User: The target is bacterial small ribosomal subunit protein uS11.

Target sequence: MPKANQKTTKTKNTTKPTGSKSTPQLTTSGRMYIKATFNNTLVTFTDDRGNVISWTNTGSVGFKGTRKSTPYAATTTIEEAIKKAKEKGINSIQVYVKGPGPGRDAVLRVLRNSGLDINMIADVTPIPHNGCRPKKPRRA

Starting nanobody, numbered sequentially along the chain: QVQLVESGGALVQPGGSLRLSCAASGFTSGFQIARWYRQAPGKEREWVAGMNVDFDVISYEDSVKGRFTISRDDARNTVYLQMNSLKPEDTAVYYCNVFGGRDYWGQGTQVTVSS

A model of the two together, with the target as the first chain:
């Protein structure tokens, strides 16, 4: 079941009228979620509906032990996730970043050179204002 | 082993409400993404709603926005789909999907909206 392929079989005859528009390559949008902990960088790419296109972490790209906590490991993880997303045709993304680890800073640098159209970057890290006032857990 | 069990599907009149549940068990580390899909007879399965639980990002298919609400109960590892103002075109088998390292699917629960 090809969840990431948007313009081929799933749209058998619902593909937009051809030839009369300059929408020759559909903009395929996706969402990039980066959870940047001190010990790992986890990147999940989904389409706009939450179908997972790729799931990448520092271990999945070959880093072990304390090397997982380096900026280089975070950068490599993010680059691999982007490569996989591009292979699936993603060209436009919304980005969500959470956590204090090295992946938090690396994401902006990597994305600037990625060739992807960045629609939004949101840092959803809970901010410990003043740091010394632990927030009571909010429940969803 | 990981299991997803949907429940709550029923026959209801137009304008009625239902709450579907998807109980997830067997996850060691929990799950990151929960989604609801539906499939009407003779049609392709379509996405209805999704939630990235780590980032609190929720999305809905346009035809259900304002009527359906996805939510979850962390303590019970259960995902819900509250469906209000139901219409005959909402009739389908509803499937729960969660991602926790890989995708897991439930067996589906039938919702029928008929006057």
């Amino acid at each position: 079941m090809p969840k990431a392929n948007q313009k081929t079989t799933k749209t058998k005859n619902t593909t937009k009228p051809t030839g009369s528009k300059s929408t020759p390559q559909l903009t395929t949008s996706g969402r990039m979620y980066i959870k940047a902990t001190f010990n790992n960088t986890l990147v999940t790419f989904t389409d706009d509906r939450g179908n997972v296109i790729s799931w990448t972490n520092t271990g999945s790209v070959g880093f072990k032990g304390t090397r997982k906590s380096t900026p280089y490991a975070a950068t490599t993880t993010i680059e691999e996730a982007i490569k996989k997303a591009k292979e699936k045709g993603i060209n436009s993304i919304q980005v969500y970043v959470k956590g204090p680890g090295p992946g938090r800073d690396a994401v902006l640098r990597v994305l600037r050179n990625s060739g992807l159209d960045i629609n939004m970057i949101a840092d959803v890290t809970p901010i410990p204002h003043n740091g010394c006032r632990p927030k009571k857990p909010r429940r969803a | 082993q990981v299991q997803l069990v949907e429940s709550g599907g029923a026959l209801v009149q137009p304008g009625g409400s239902l709450r579907l549940s998807c109980a997830a068990s067997g996850f060691t580390s929990g799950f990151q993404i929960a989604r609801w899909y539906r499939q009407a007879p003779g049609k392709e399965r379509e996405w209805v709603a999704g939630m990235n639980v780590d980032f609190d990002v929720i999305s809905y298919e346009d035809s259900v926005k304002g009527r359906f609400t996805i939510s979850r109960d962390d303590a019970r590892n259960t995902v819900y789909l509250q469906m209000n103002s139901l219409k005959p075109e909402d009739t389908a088998v509803y499937y729960c999907n969660v991602f926790g390292g890989r995708d897991y699917w439930g067996q589906g629960t039938q919702v029928t909206v008929s006057s």

Advisor: Every structure and outcome here reflects how a computer model sees the interface, and none is a laboratory measurement.

User: What does Asp103 to Glu do in the nanobody's CDR3?

Advisor: It outperforms the starting design by a wide margin in silico and becomes the template. Glutamate carries the same charge one carbon farther out, but neither residue touches the target steadily, so the contacts leave the gain unexplained.

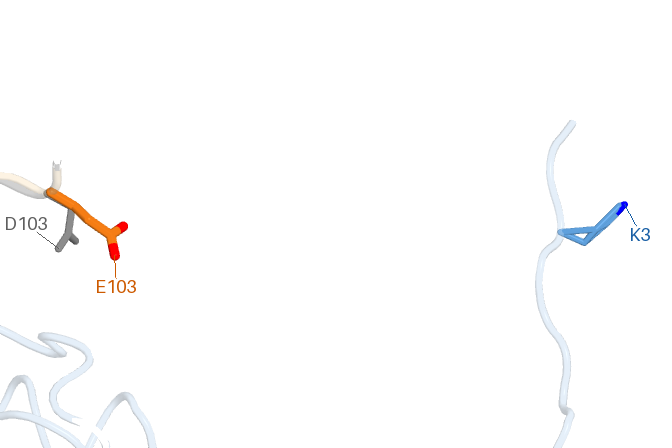
Asp103 to Glu near target Lys3, with the old side chain gray, the new one orange and target residues blue. Here and below, any dashes link polar atoms that lie close in one sampled model; only those that persist from model to model count as bonds in the text.

User: And Ile33 to Phe, in CDR1?

Advisor: This candidate comes out behind in the prediction. Isoleucine only grazes target Thr44, Thr46, Gly50 and Val52, whereas the larger ring rests against target Tyr33, Thr44, Thr46 and Val52. Fuller contact alone does not make a better design, and the template keeps Ile33.

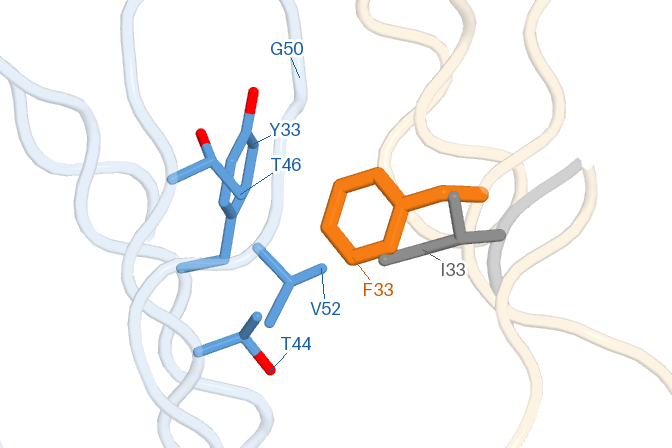
Ile33 to Phe beside target Tyr33, Thr44, Thr46, Gly50 and Val52.

User: What about Asn52 to Leu, in CDR2?

Advisor: The calculation strongly disfavors it. Asparagine lies against target Tyr33, but with the similarly sized, nonpolar leucine, the nanobody has no reliable placement on the target. That leaves no new contacts to interpret, and the template stands.

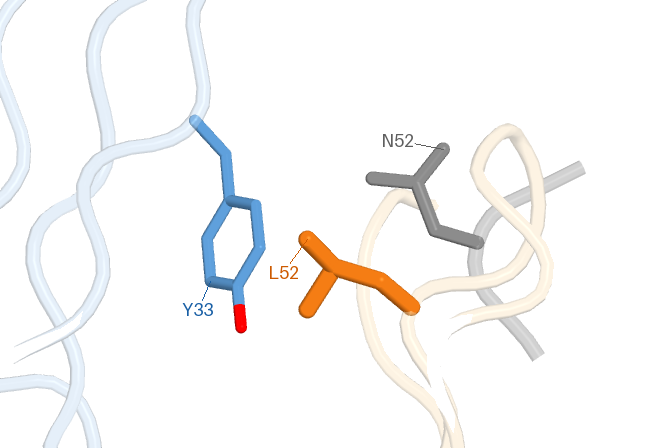
Asn52 to Leu beside target Tyr33.

User: Suppose Arg35 to Lys, Phe55 to Leu and Gly101 to Asn come together?

Advisor: They underperform badly in silico and are dropped. The nanobody shifts, and in CDR1 lysine loses arginine's hydrogen bonds to target Asn51 and the Gly50 backbone. In CDR2, leucine keeps target Tyr33, Tyr96, Lys98 and Val124 but gives up Ile34, Lys35 and Val97. Asn101 lacks glycine's faint contact with target Trp55. Any of these losses could contribute.

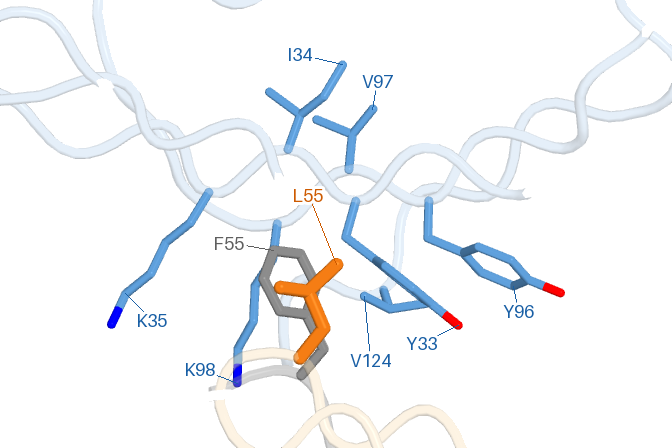
Phe55 to Leu among target Tyr33, Ile34, Lys35, Tyr96, Val97, Lys98 and Val124.

User: How do Ile33 to Phe, Arg35 to Ser and Phe55 to Ile fare?

Advisor: They come out far behind in the prediction, so the template holds. Short Ser35 makes neither of arginine's hydrogen bonds, and Ile55 misses target Ile34 and Val97. In the shifted pose, Phe33 meets target Tyr33, Thr46 and Val52, and binder Asp56 gains a salt bridge to target Lys98, but the gains apparently fail to compensate.

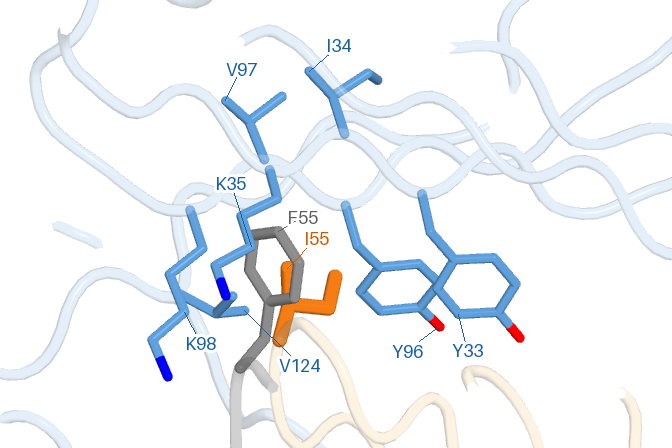
Phe55 to Ile among target Tyr33, Ile34, Lys35, Tyr96, Val97, Lys98 and Val124.

User: What happens with Gln32 to Asp, Ile33 to Phe and Asn52 to Leu?

Advisor: The calculation favors this candidate, which becomes the template, Glu103 included. In CDR1, Gln32 only brushed target Trp55, while negatively charged Asp32 forms a salt bridge with target Lys35 and touches Leu42. The pose moves, setting Phe33 against target Thr44, Val52 and Trp55, with Leu52 against target Tyr33. Binder Arg35 trades its hydrogen bond to the target's Gly50 backbone for one to the Val52 backbone, and framework Trp47 trades the target's Arg49 backbone for Asn51.

Phe33 and Leu52 each lost alone, so their value seems to depend on context. The salt bridge may support the new pose, but no candidate isolates Asp32.

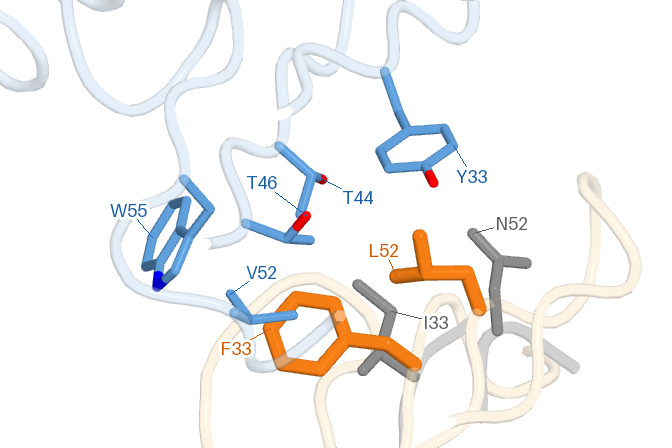
Ile33 to Phe and Asn52 to Leu near target Tyr33, Thr44, Thr46, Val52 and Trp55, with the old binder laid onto the new pose.

User: From there, what of Asp32 to Tyr, Ser59 to Met and Glu103 to Met?

Advisor: This set is heavily disfavored by the calculation and discarded. No dependable pose emerges. In the template, Asp32 pairs with target Lys35, Ser59 in CDR2 hydrogen-bonds to the target's Arg49 backbone, and Glu103 now hydrogen-bonds to target Trp55. Losing those polar groups may matter, though their effects cannot be separated.

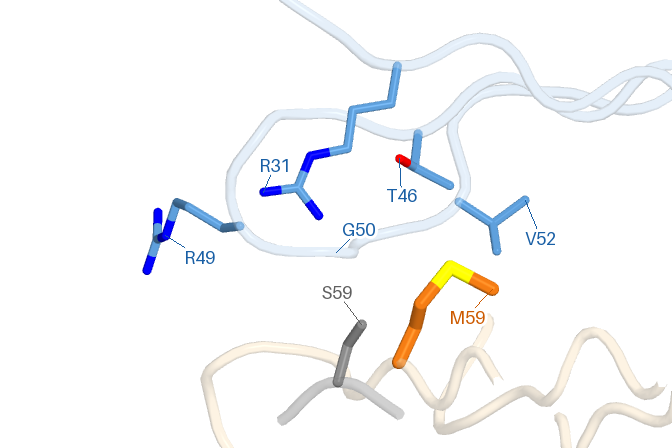
Ser59 to Met near target Arg31, Thr46, Arg49, Gly50 and Val52.

User: And Arg35 to Asn alone?

Advisor: It underperforms in silico, so arginine stays. Arg35 hydrogen-bonds to target Asn51 and the Val52 backbone, whereas asparagine only skims Val52. Binder Trp47 also loses its bond to Asn51. Polarity alone seems insufficient: this target loop probably needs arginine's reach and multiple hydrogen-bond donors.

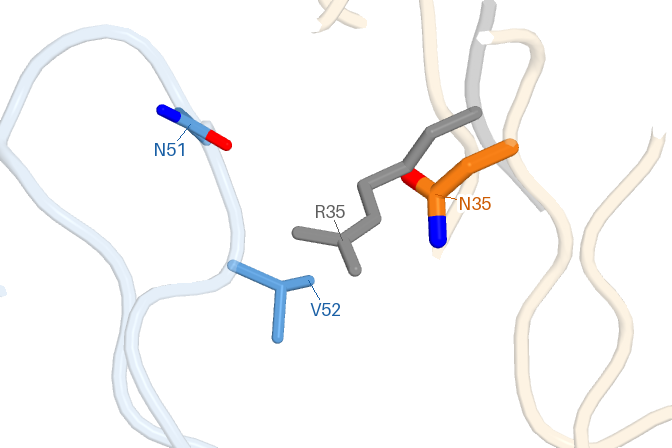
Arg35 to Asn beside target Asn51 and Val52.

User: What does Phe99 to Tyr do in CDR3?

Advisor: It comes out level with the template in the prediction and is not adopted. The ring still sits against target Leu42 and Trp55, and the added hydroxyl allows a hydrogen bond to target Asn57. Binder Ser59 and Glu103 lose their hydrogen bonds, perhaps offsetting that gain.

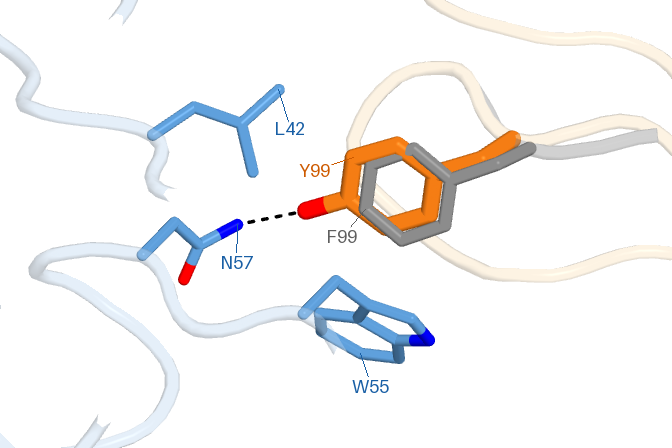
Phe99 to Tyr beside target Leu42, Trp55 and Asn57.

User: How about Asp32 to Tyr, Arg35 to Met and Val57 to Ile?

Advisor: The candidate falls far behind in the prediction and is set aside. Tyr32 keeps target Leu42 but has no charge to pair with Lys35. Met35 touches target Val52 without arginine's hydrogen bonds, and Ile57 in CDR2 makes less contact with target Tyr33 than valine did. Binder Trp47's bond to target Asn51 goes too. The lost polar contacts are a plausible shared cause.

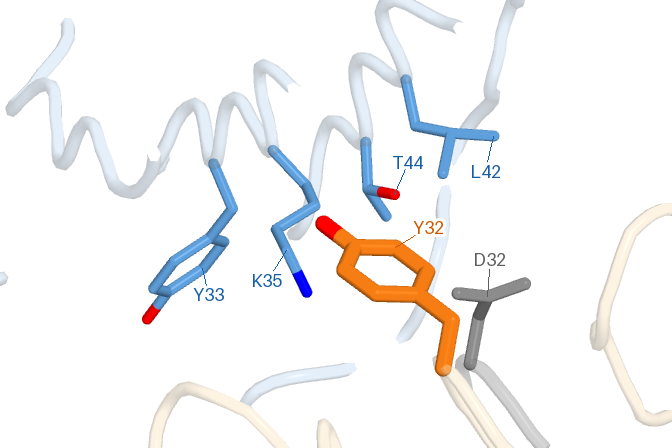
Asp32 to Tyr near target Tyr33, Lys35, Leu42 and Thr44.

User: And Phe33 to Tyr, Leu52 to Pro and Glu103 to Gln?

Advisor: The calculation disfavors them sharply, and the template is unchanged. The nanobody finds no convincing position. Tyrosine adds a hydroxyl to the ring that met target Thr44, Val52 and Trp55, proline constrains the backbone beside target Tyr33, and glutamine removes a charge near target Trp55. Which matters most is unresolved.

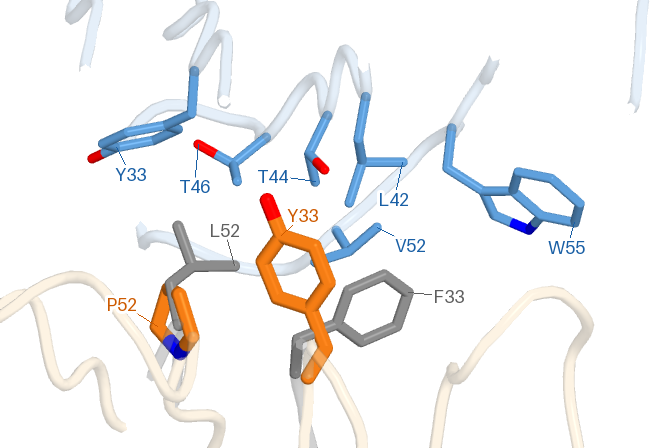
Phe33 to Tyr and Leu52 to Pro near target Tyr33, Thr44, Val52 and Trp55, with the variant laid onto the earlier pose.

User: What about Asp54 to Leu, in CDR2?

Advisor: It performs about the same in silico, and Asp54 remains. Aspartate's salt bridge to target Lys35 disappears, but leucine lies along target Lys35 and Lys98, and the binder's backbone hydrogen bond to Lys98 survives. Since that bond needs no particular side chain, it may explain the tolerance.

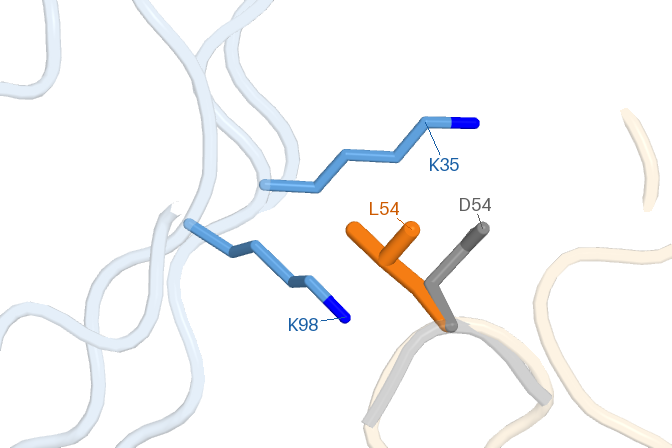
Asp54 to Leu beside target Lys35 and Lys98.

User: Does Gly100 to Ala, in CDR3, change anything?

Advisor: The calculation has no real preference, so glycine stays. Neither residue contacts the target steadily. The pose shifts and binder Ser59 loses its bond to the target's Arg49 backbone, suggesting that bond is dispensable.

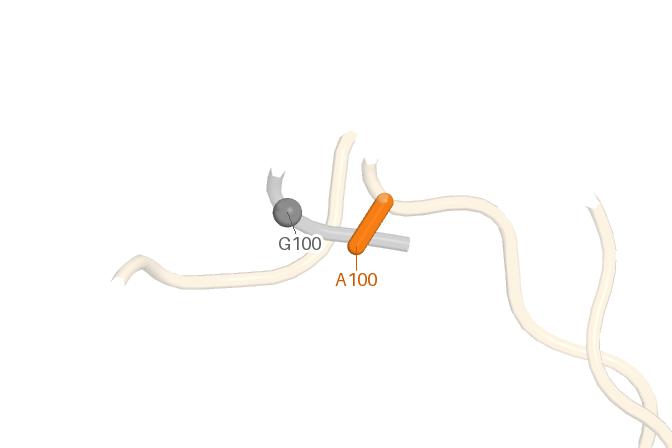
Gly100 to Ala, with no target residue close enough to draw.

User: And next door, Gly101 to Ser?

Advisor: This replacement underperforms greatly in silico and is not kept. Glycine just brushes target Asn57, while serine has no steady contact. The pose moves and binder Glu103 loses its bond to target Trp55, although the Tyr99 candidate lost that harmlessly. The loop may instead need a backbone shape that glycine adopts easily.

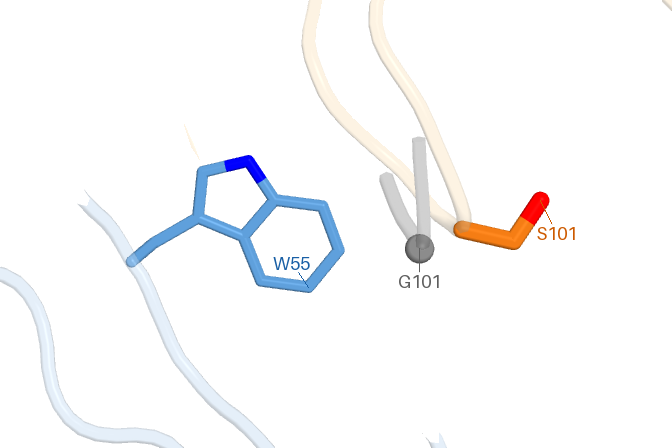
Gly101 to Ser near target Trp55, with the old binder laid onto the new pose.

User: What comes of Phe33 to Trp, Arg35 to Ile and Phe55 to Leu?

Advisor: They land far behind the template in the prediction and are dropped. No trustworthy pose forms. Trp33 adds bulk where phenylalanine met target Thr44, Val52 and Trp55, Ile35 lacks arginine's side-chain donors, and Leu55 removes a widely contacting ring. None can be blamed individually.

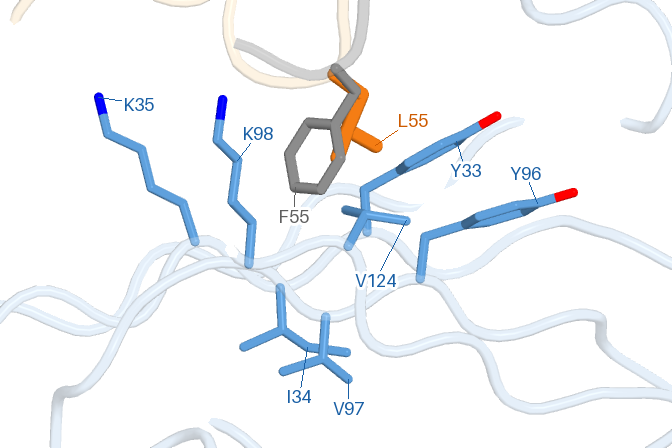
Phe55 to Leu among target Tyr33, Ile34, Lys35, Tyr96, Lys98 and Val124, with the variant laid onto the earlier pose.

User: How does Asp54 to Ser fare?

Advisor: It ties with the template in silico and is not carried forward. Serine swaps the salt bridge to target Lys35 for a hydrogen bond, and the backbone bond to target Lys98 persists. As with leucine, charge here appears optional.

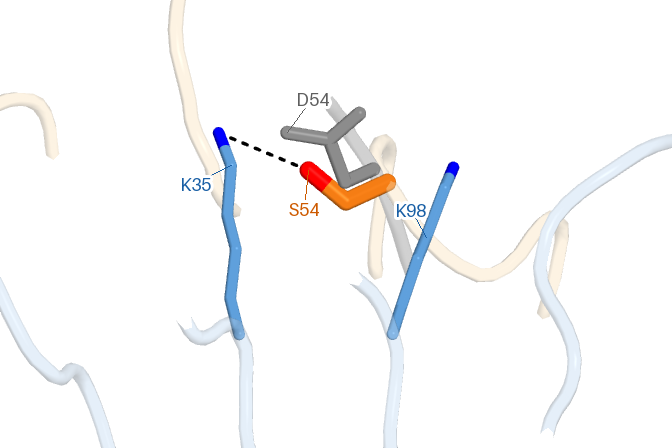
Asp54 to Ser beside target Lys35 and Lys98.

User: And Phe55 to Trp?

Advisor: The calculation disfavors it, so phenylalanine stays. Both rings contact target Tyr33, Ile34, Lys35, Tyr96 and Lys98, but tryptophan exchanges Val124 for Val97. Binder Asp54 also loses some contact with target Lys35. The larger ring may fit these strands less well.

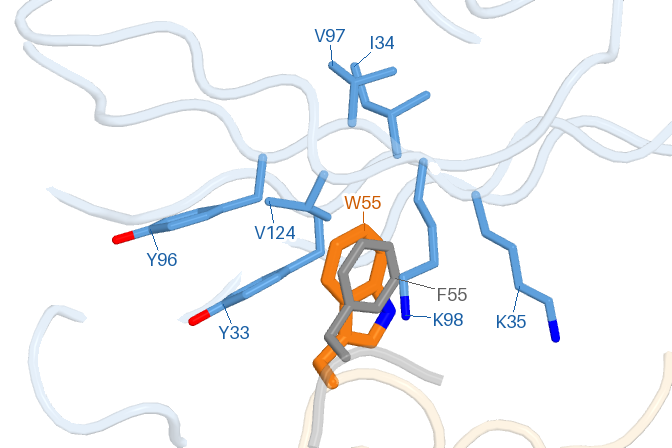
Phe55 to Trp among target Tyr33, Ile34, Lys35, Tyr96, Val97, Lys98 and Val124.

User: Which design is best overall, and what does this target want?

Advisor: The best combines Gln32 to Asp, Ile33 to Phe, Asn52 to Leu and Asp103 to Glu. It far outperforms the start in silico, though its predicted interface is only moderately confident.

Final sequence: QVQLVESGGALVQPGGSLRLSCAASGFTSGFDFARWYRQAPGKEREWVAGMLVDFDVISYEDSVKGRFTISRDDARNTVYLQMNSLKPEDTAVYYCNVFGGREYWGQGTQVTVSS

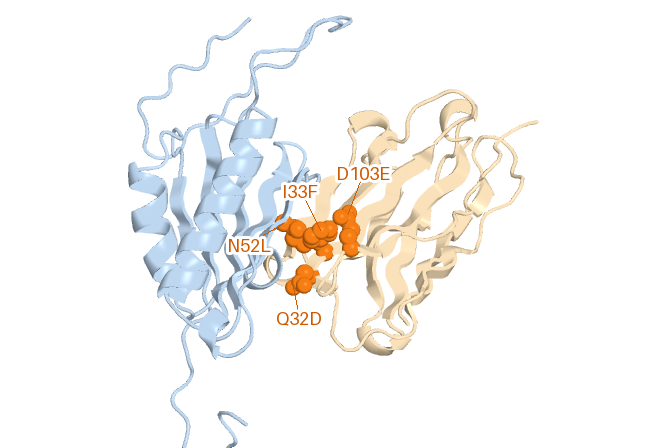
The final complex, with the target pale blue, the binder pale orange and side chains that differ from the start as orange spheres.

The predictions favor nonpolar side chains against the target's strands: Phe55 across target Tyr33, Ile34, Lys35, Tyr96, Lys98 and Val124, Leu52 and Val57 against target Tyr33, and Phe or Tyr at binder position 99 against target Leu42 and Trp55. Phe33 and Leu52 are favored only as a set with Asp32, whose negative charge meets target Lys35. The target's loop around Asn51 and Val52 appears to want hydrogen bonds, supplied by binder Arg35 and framework Tyr37 and Trp47. In CDR3, glutamate is preferred to aspartate at 103.

Binder position 54 tolerates Leu or Ser, and position 100 tolerates Ala. The predictions argue against replacing Arg35, Phe55 or Gly101, or giving up Asp32's charge, though much of that evidence comes from combined replacements.